# A nanobody against a DUF3710 domain-containing protein

A protein surface that mixes charged and nonpolar groups poses a double problem: a binder has to cover the nonpolar parts while offering the charges something in return for the water they lose. This site on a DUF3710 domain-containing protein was such a surface, with small hydrophobic side chains and an arginine on its strands, and acidic residues spread over strands, loops and a helix. All structures and binding effects described here were predicted by computation, and none was measured.

Target sequence: MLLTDASEPRALRLDIGAATAGAAPAVTVEAVDGDRSWTLTAPVLTVEEATELAAWLAGLAGDLTLGADEWAALTFTEPVLSLSGRRIPGGGVEVRVAVLGMRAPGAPPGDTTDVVVGLRLTDEDVRDAAVALAGEAARRS

Starting nanobody (VHH): QVQLVESGGGLVQAGGSLRLSCAASGFTGSIDKTAWYRQAPGKEREWVAAIISKNGKTKYADSVKGRFTISRDNAKNTVYLQMNSLKPEDTAVYYCYVLYSGAYWGQGTQVTVSA

Structure prediction before any mutation:
Amino acid sequence: MLLTDASEPRALRLDIGAATAGAAPAVTVEAVDGDRSWTLTAPVLTVEEATELAAWLAGLAGDLTLGADEWAALTFTEPVLSLSGRRIPGGGVEVRVAVLGMRAPGAPPGDTTDVVVGLRLTDEDVRDAAVALAGEAARRS
Amino acid sequence: QVQLVESGGGLVQAGGSLRLSCAASGFTGSIDKTAWYRQAPGKEREWVAAIISKNGKTKYADSVKGRFTISRDNAKNTVYLQMNSLKPEDTAVYYCYVLYSGAYWGQGTQVTVSA
């Protein structure tokens, strides 16, 4: 799935790879902020947790019961990836994604950075990302 | 090697038009998004327009809506910014931005709009 900010040069990509026998699938996360980028490939989500993330995103795009200052949080069994989201006054969604232990291109194996990316998204972009992720999770189940 | 080459900048009188081009080469997969940003002297870089490659949807900053049009020629792997009704406030260096695997920026092309 791809979450790309409406105007700022910021993005988050999350792709679900093949599952290892008896283990969560390898998940690749890429974060982009301006001219900087980072990646992490690790078993940070189960297929069931990826399905939950898709439903959570779809809920943010369609959930009219949340106020402008109400943040919804989502965390997982592995504490590497966490999200929070809110509805923006006037429409759209703000999502914050925290990813621990990411690496810049060419960084040595032990040289990691914890990354937080804040994204302002349209409802349509969030729905499109939710559909894409649900499709990825379904192919792995 | 990934390369982005901007062209089409120049000096134009207010009310005139310019067409910027961003030619992309060296990408082995699908580009996710192409955008134009601009930076005026002493100001921060600001977003102008974007096109999403998958669905062709376009978005514009409020300051350029109705005057600027972003478009893509897939056969040439090129994105255009048609700038009409130019104002002195549009004077800036214009940068092409590509989201692919990571972020890629062009070197910029100068647009100068004289009164």
């Amino acid at each position: 799935m791809l979450l790309t900010d409406a105007s700022e040069p910021r993005a988050l990509r999350l792709d679900i790879g093949a599952a290892t026998a008896g283990a969560a699938p390898a998940v690749t996360v890429e974060a982009v902020d301006g001219d900087r980028s980072w990646t992490l490939t690790a078993p940070v989500l189960t297929v069931e947790e990826a399905t939950e993330l898709a439903a959570w995103l779809a809920g943010l795009a369609g959930d009219l019961t949340l106020g402008a200052d109400e943040w919804a949080a989502l965390t997982f069994t592995e504490p590497v990836l966490s999200l929070s989201g809110r509805r923006i006054p006037g429409g759209g969604v703000e999502v914050r994604v925290a990813v621990l232990g990411m690496r810049a291109p060419g960084a040595p194996p032990g040289d990691t950075t914890d990354v937080v990316v804040g994204l302002r998204l349209t409802d349509e972009d969030v729905r499109d990302a939710a559909v894409a992720l649900a499709g990825e999770a379904a192919r792995r189940s | 090697q990934v390369q982005l080459v901007e062209s089409g900048g120049g000096l134009v009188q207010a009310g005139g038009s310019l067409r910027l081009s961003c030619a992309a080469s060296g990408f082995t997969g699908s580009i996710d998004k192409t955008a134009w940003y601009r930076q005026a002297p002493g100001k921060e870089r600001e977003w102008v327009a974007a096109i999403i490659s998958k669905n062709g949807k376009t978005k514009y900053a409020d300051s350029v809506k109705g005057r600027f049009t972003i478009s893509r020629d897939n056969a040439k792997n090129t994105v255009y910014l048609q700038m009409n009704s130019l104002k002195p406030e549009d004077t800036a260096v214009y940068y092409c931005y590509v989201l692919y695997s990571g972020a890629y920026w062009g070197q910029g092309t100068q647009v100068t709009v004289s009164a």

Residues are numbered sequentially along each chain, without an antibody numbering scheme. Each mutant was made from the running best and compared with it.

## CDR1 and CDR3 on the strand face

The first swap, L99->P, replaced a CDR3 leucine that lay against target L2, A11 and V32. The modelled interface deteriorated. No reliable binding pose emerged, perhaps because proline reaches less far into this nonpolar patch and constrains the backbone.

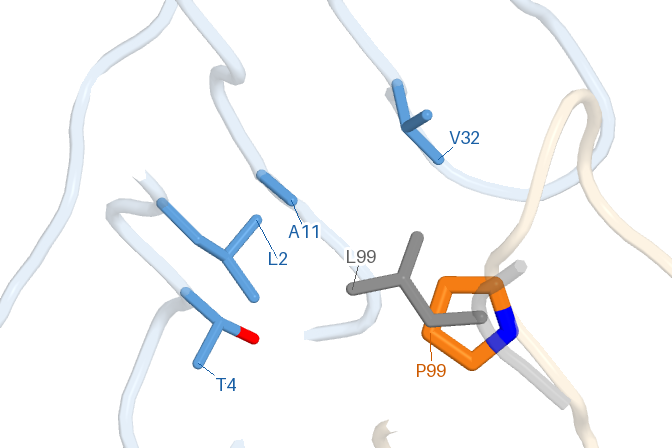
L99->P laid onto the earlier pose near target L2, T4, A11 and V32, with the old side chain gray, the new one orange and target residues blue. Here and below, any dashes link polar atoms that lie close in one sampled model; the text counts only contacts that most of the models share.

In CDR1, binder D32 rested on target L2 and formed a salt bridge with target R13. With D32->Y, the modelled interface deteriorated. The placement became uncertain, plausibly because a bulky, neutral ring could not replace a compact carboxylate.

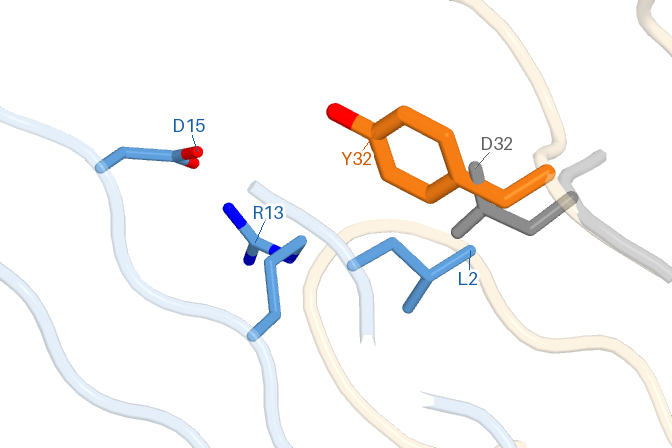
D32->Y beside target L2, R13 and D15.

D32->N/S101->R changed the same aspartate along with a CDR3 serine that only grazed target E30. The modelled interface worsened, and no dependable pose was found. Asparagine kept the size of aspartate but lacked its charge, although the effect could not be separated from that of the arginine.

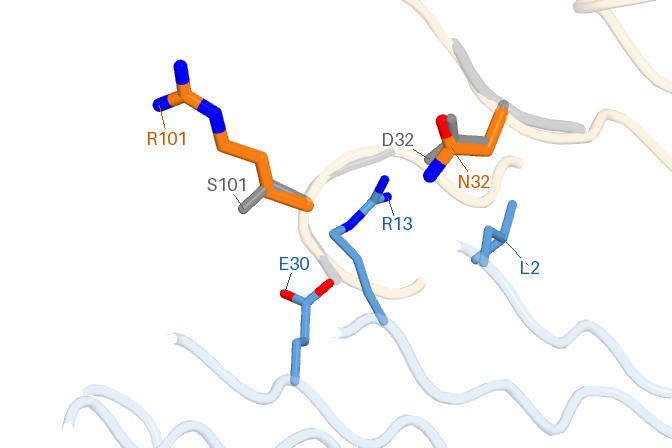
D32->N/S101->R laid onto the earlier pose near target L2, R13 and E30.

D32->E kept the charge that faced target R13 and lengthened the side chain next to target L2. The modelled interface deteriorated, leaving the pose in doubt. Charge alone was evidently insufficient, so the short reach of aspartate probably mattered too.

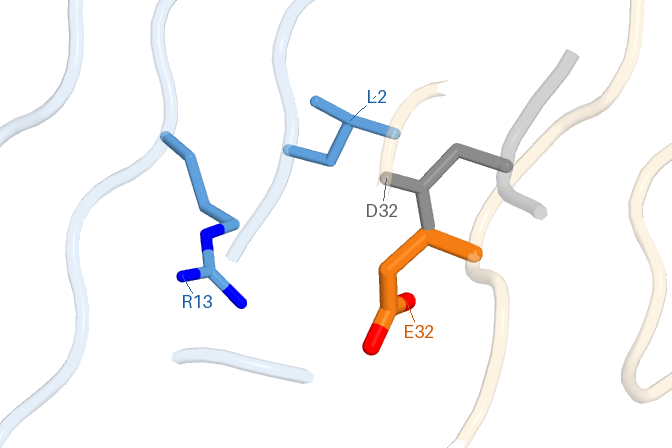
D32->E beside target L2 and R13.

Binder Y97, at the base of CDR3, lay against target P9. The swap Y97->I made the modelled interface worse. The mutant had no convincing pose; aromatic faces stack well on proline, and a branched aliphatic group may have been a poor substitute.

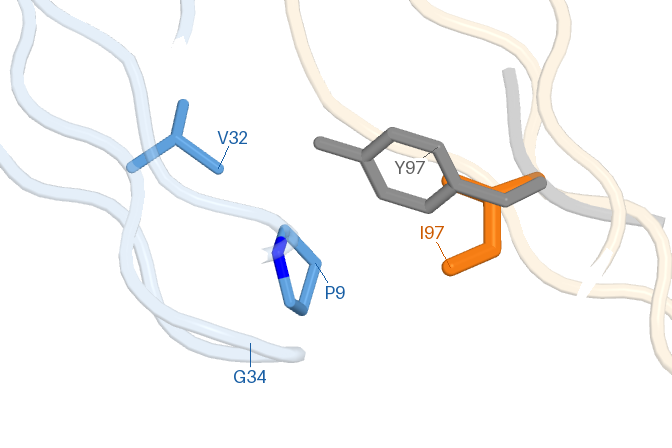
Y97->I laid onto the earlier pose near target P9, V32 and G34.

## The acidic helix and the strand face

K57->R/S101->R altered a CDR2 lysine that leaned on and paired with target E124, together with the serine near target E30. The modelled interface improved, and this mutant became the running best. Binder R57 still leaned on E124 but formed salt bridges with target D125 and D128, while binder N55 gained a hydrogen bond to D128. Binder R101 paired with target D15 and E30, though it also approached the like charge of target R13. Arginine's broad guanidinium group can span neighbouring carboxylates, which may explain the gain, but neither swap was tested alone.

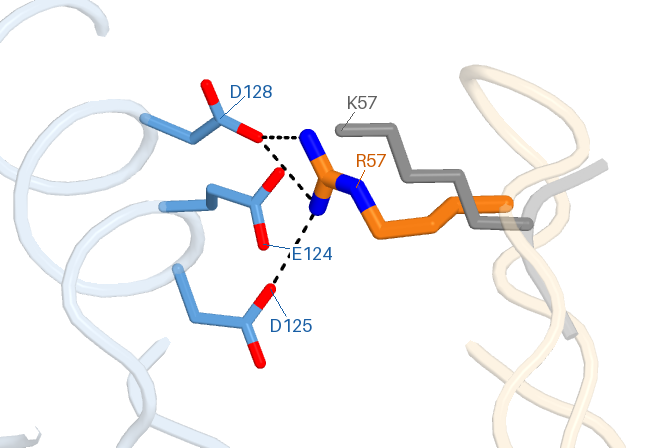
K57->R beside target E124, D125 and D128.

L99->G/G102->S removed the leucine covering target L2, A11 and V32 and added a side chain to a CDR3 glycine that now just brushed target E30 and V32. The modelled interface deteriorated sharply. No trustworthy pose remained. Uncovering the nonpolar patch was a likely cause, though the serine may have contributed.

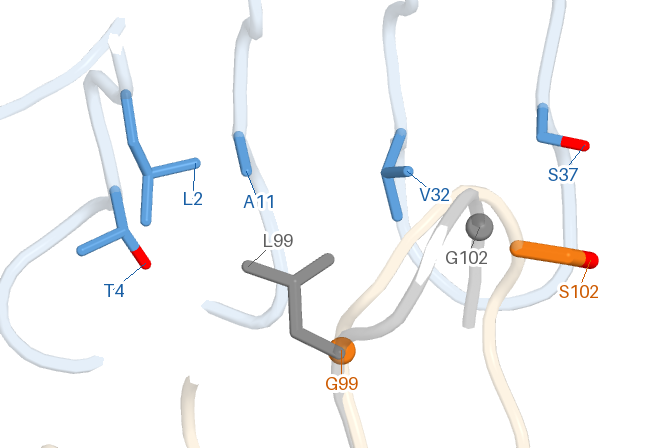
L99->G/G102->S laid onto the earlier pose near target L2, T4, A11, V32 and S37.

D32->E was then tried in the new background, where the aspartate's only steady contact was with target L2. Again the modelled interface deteriorated and the placement was uncertain. With no steady salt bridge to lose, the result hinted that the fit of the shorter side chain counted in itself.

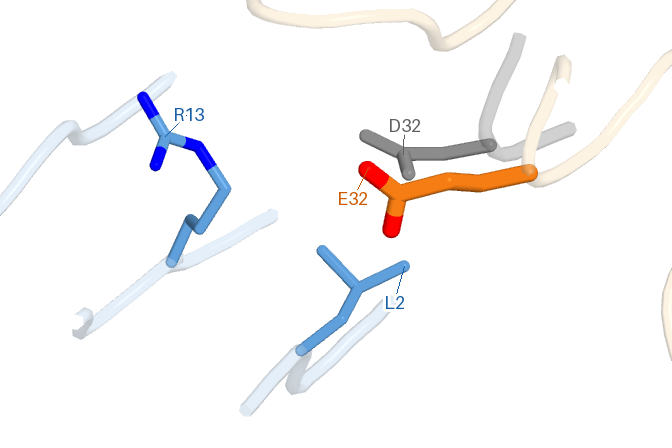
D32->E beside target L2 and R13.

The neighbouring binder K33 lay along target T4 and hydrogen-bonded to it and to the backbone of target D5. K33->A caused a large deterioration of the modelled interface, with no reliable pose. A methyl group could presumably supply neither the long packing surface nor the terminal hydrogen-bond donor.

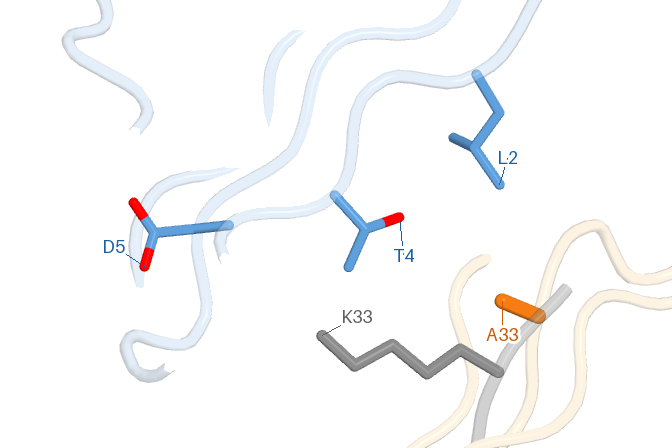
K33->A beside target L2, T4 and D5.

## The CDR3 turn and CDR2

Y100->G removed a CDR3 ring that made no lasting contact with the target. The modelled interface improved, and the swap joined the running best. The backbone of G100 now hydrogen-bonded to target R13. Glycine can adopt angles that other residues cannot, which may have let the loop turn its main chain toward the arginine.

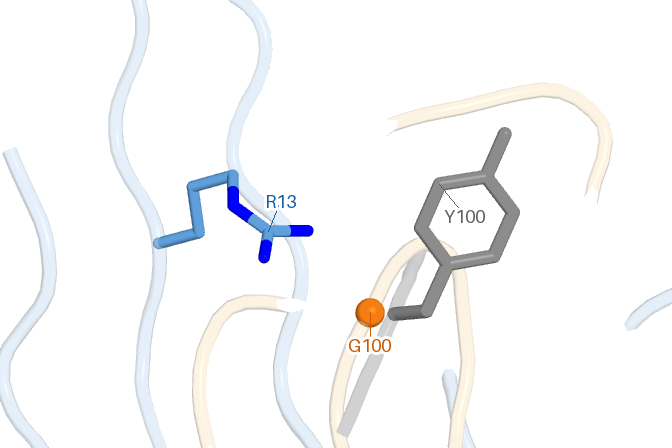
Y100->G beside target R13.

Binder R57 at this stage rested on target E124 and formed salt bridges with E124, D125 and D128. Under R57->E, the modelled interface deteriorated greatly. The pose could no longer be trusted, as might be expected from placing a carboxylate against an acidic cluster.

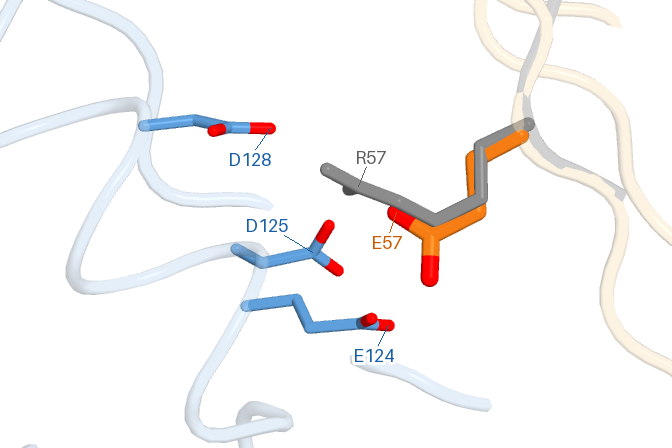
R57->E laid onto the earlier pose near target E124, D125 and D128.

A103->G trimmed a CDR3 residue that lightly touched target V32 and G34. The modelled interface improved markedly, and this swap was also carried forward. G103 itself only skimmed target V32, G34 and D35, but binder Y97 now packed against G34 and hydrogen-bonded to its backbone. Losing the methyl group probably gave the tyrosine room to settle, so the benefit appeared at a residue that had not been changed.

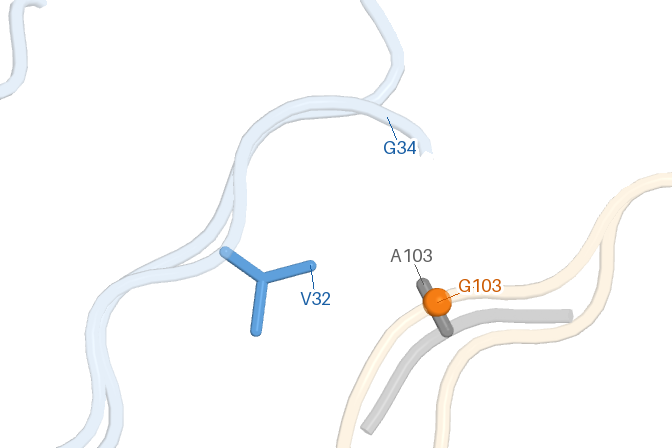
A103->G beside target V32 and G34.

In CDR2, K59->S replaced a lysine that formed a salt bridge with target D125. The modelled interface was essentially unchanged, and the running best kept its lysine. The serine made no steady contact. The lost bridge may have been worth little because binder R57 already engaged the same aspartate.

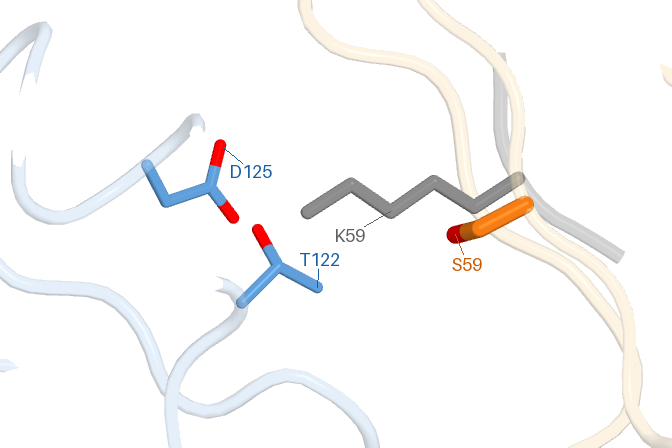
K59->S beside target T122 and D125.

R57->K/G103->D changed the arginine that lay on target E124 and paired with D125 and D128, as well as the glycine skimming target V32, G34 and D35. A steep deterioration of the modelled interface followed, without a dependable pose. Lysine may have spanned the helix less well, and aspartate may have crowded the loop or repelled target D35; the two effects could not be separated.

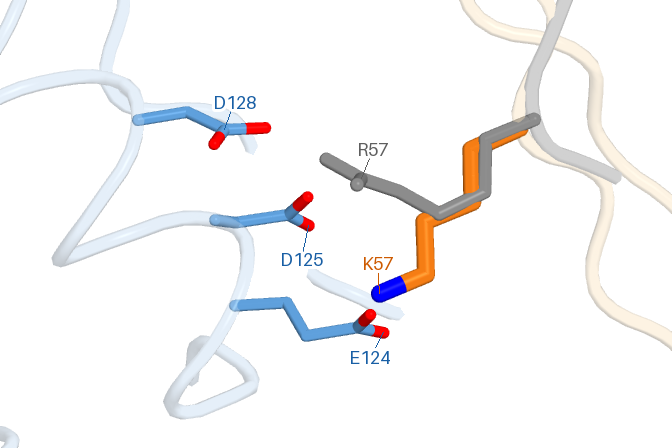
R57->K laid onto the earlier pose near target E124, D125 and D128.

## The flanks of the nonpolar patch

Y97->N/G102->Y replaced the tyrosine that contacted target P9 and G34 and the glycine whose backbone hydrogen-bonded to target E30. The modelled interface deteriorated severely. No credible pose was obtained. The mutant lost a ring where one had fitted and gained one close to the target's strand, and either could have been responsible.

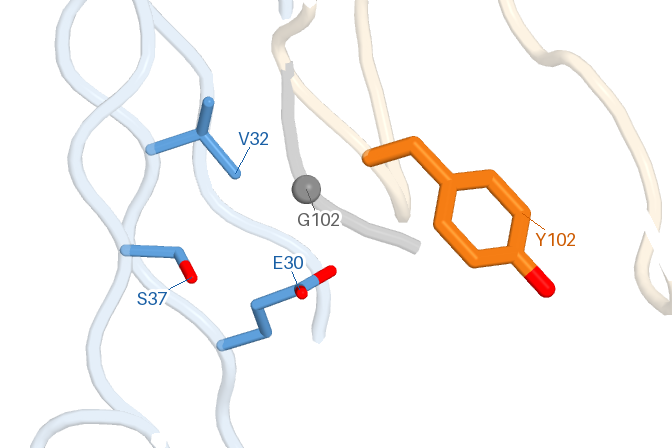
G102->Y laid onto the earlier pose near target E30, V32 and S37.

K33->A was repeated with the remodelled CDR3, the lysine still holding target T4 and the backbone of D5. The modelled interface again deteriorated by a wide margin. Alanine made no lasting contact, suggesting that the gains in CDR3 could not compensate for this CDR1 anchor.

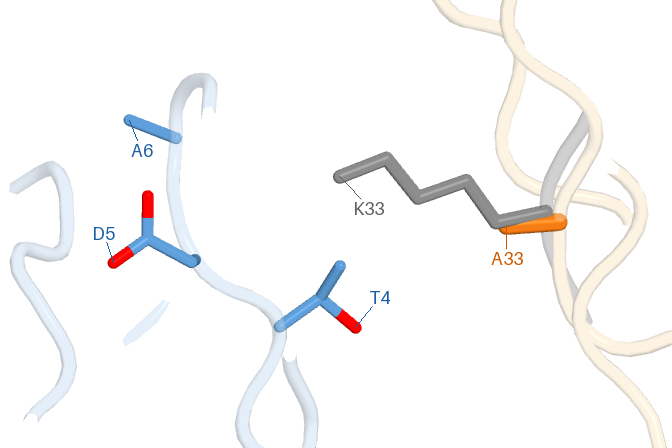
K33->A beside target T4, D5 and A6.

Y97->F/G102->S removed the hydroxyl from the tyrosine on target P9 and G34 and enlarged the glycine bonded to target E30. The modelled interface became much worse. F97 stayed on P9 but lost both the packing and the hydrogen bond at G34. S102 hydrogen-bonded to target S37 in place of the backbone bond to E30, and binder R101 gained a salt bridge with E30. The new polar contacts apparently did not repay the lost ones, though neither swap could be blamed alone.

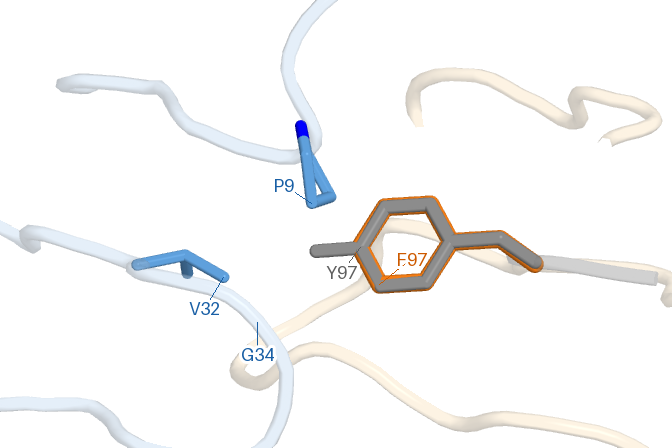
Y97->F beside target P9, V32 and G34.

## The interface as a whole

The best design carried K57->R/Y100->G/S101->R/A103->G. Its modelled interface was confidently placed and greatly improved over that of the starting nanobody.

Final nanobody: QVQLVESGGGLVQAGGSLRLSCAASGFTGSIDKTAWYRQAPGKEREWVAAIISKNGRTKYADSVKGRFTISRDNAKNTVYLQMNSLKPEDTAVYYCYVLGRGGYWGQGTQVTVSA

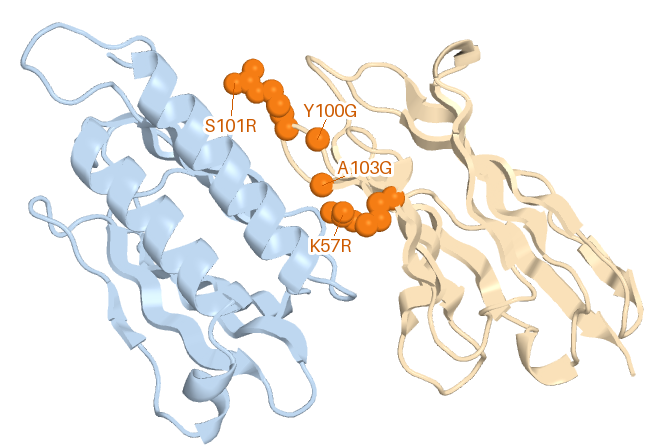
The final complex, with the target pale blue, the binder pale orange and the side chains that differ from the start as orange spheres.

The predictions favored a leucine at binder position 99 over target L2, A11 and V32, and a tyrosine at 97 that could both cover target P9 and bond to the backbone of G34. In CDR1 they favored a short acid at 32 beside target L2 and R13, and a long hydrogen-bond donor at 33 for target T4 and D5. Framework Y37, W47 and W105 covered the target loop around S7 and P9, but were never varied.

The acidic helix called for a positive charge at binder position 57, probably best supplied by arginine, whereas the lysine at 59 seemed dispensable. Binder R101 had no steady contact in the final model, and its own value remained unproven. Elsewhere in the CDR3 turn, the predictions favored glycine at 100 and 103, and every mutant that replaced glycine at 102 fared worse, though always alongside another swap. The changes to avoid were an acid facing the helix, a shortened side chain at 33, loss of the leucine at 99 or the tyrosine at 97, a longer or neutral residue at 32, and added bulk where the CDR3 backbone approached the target.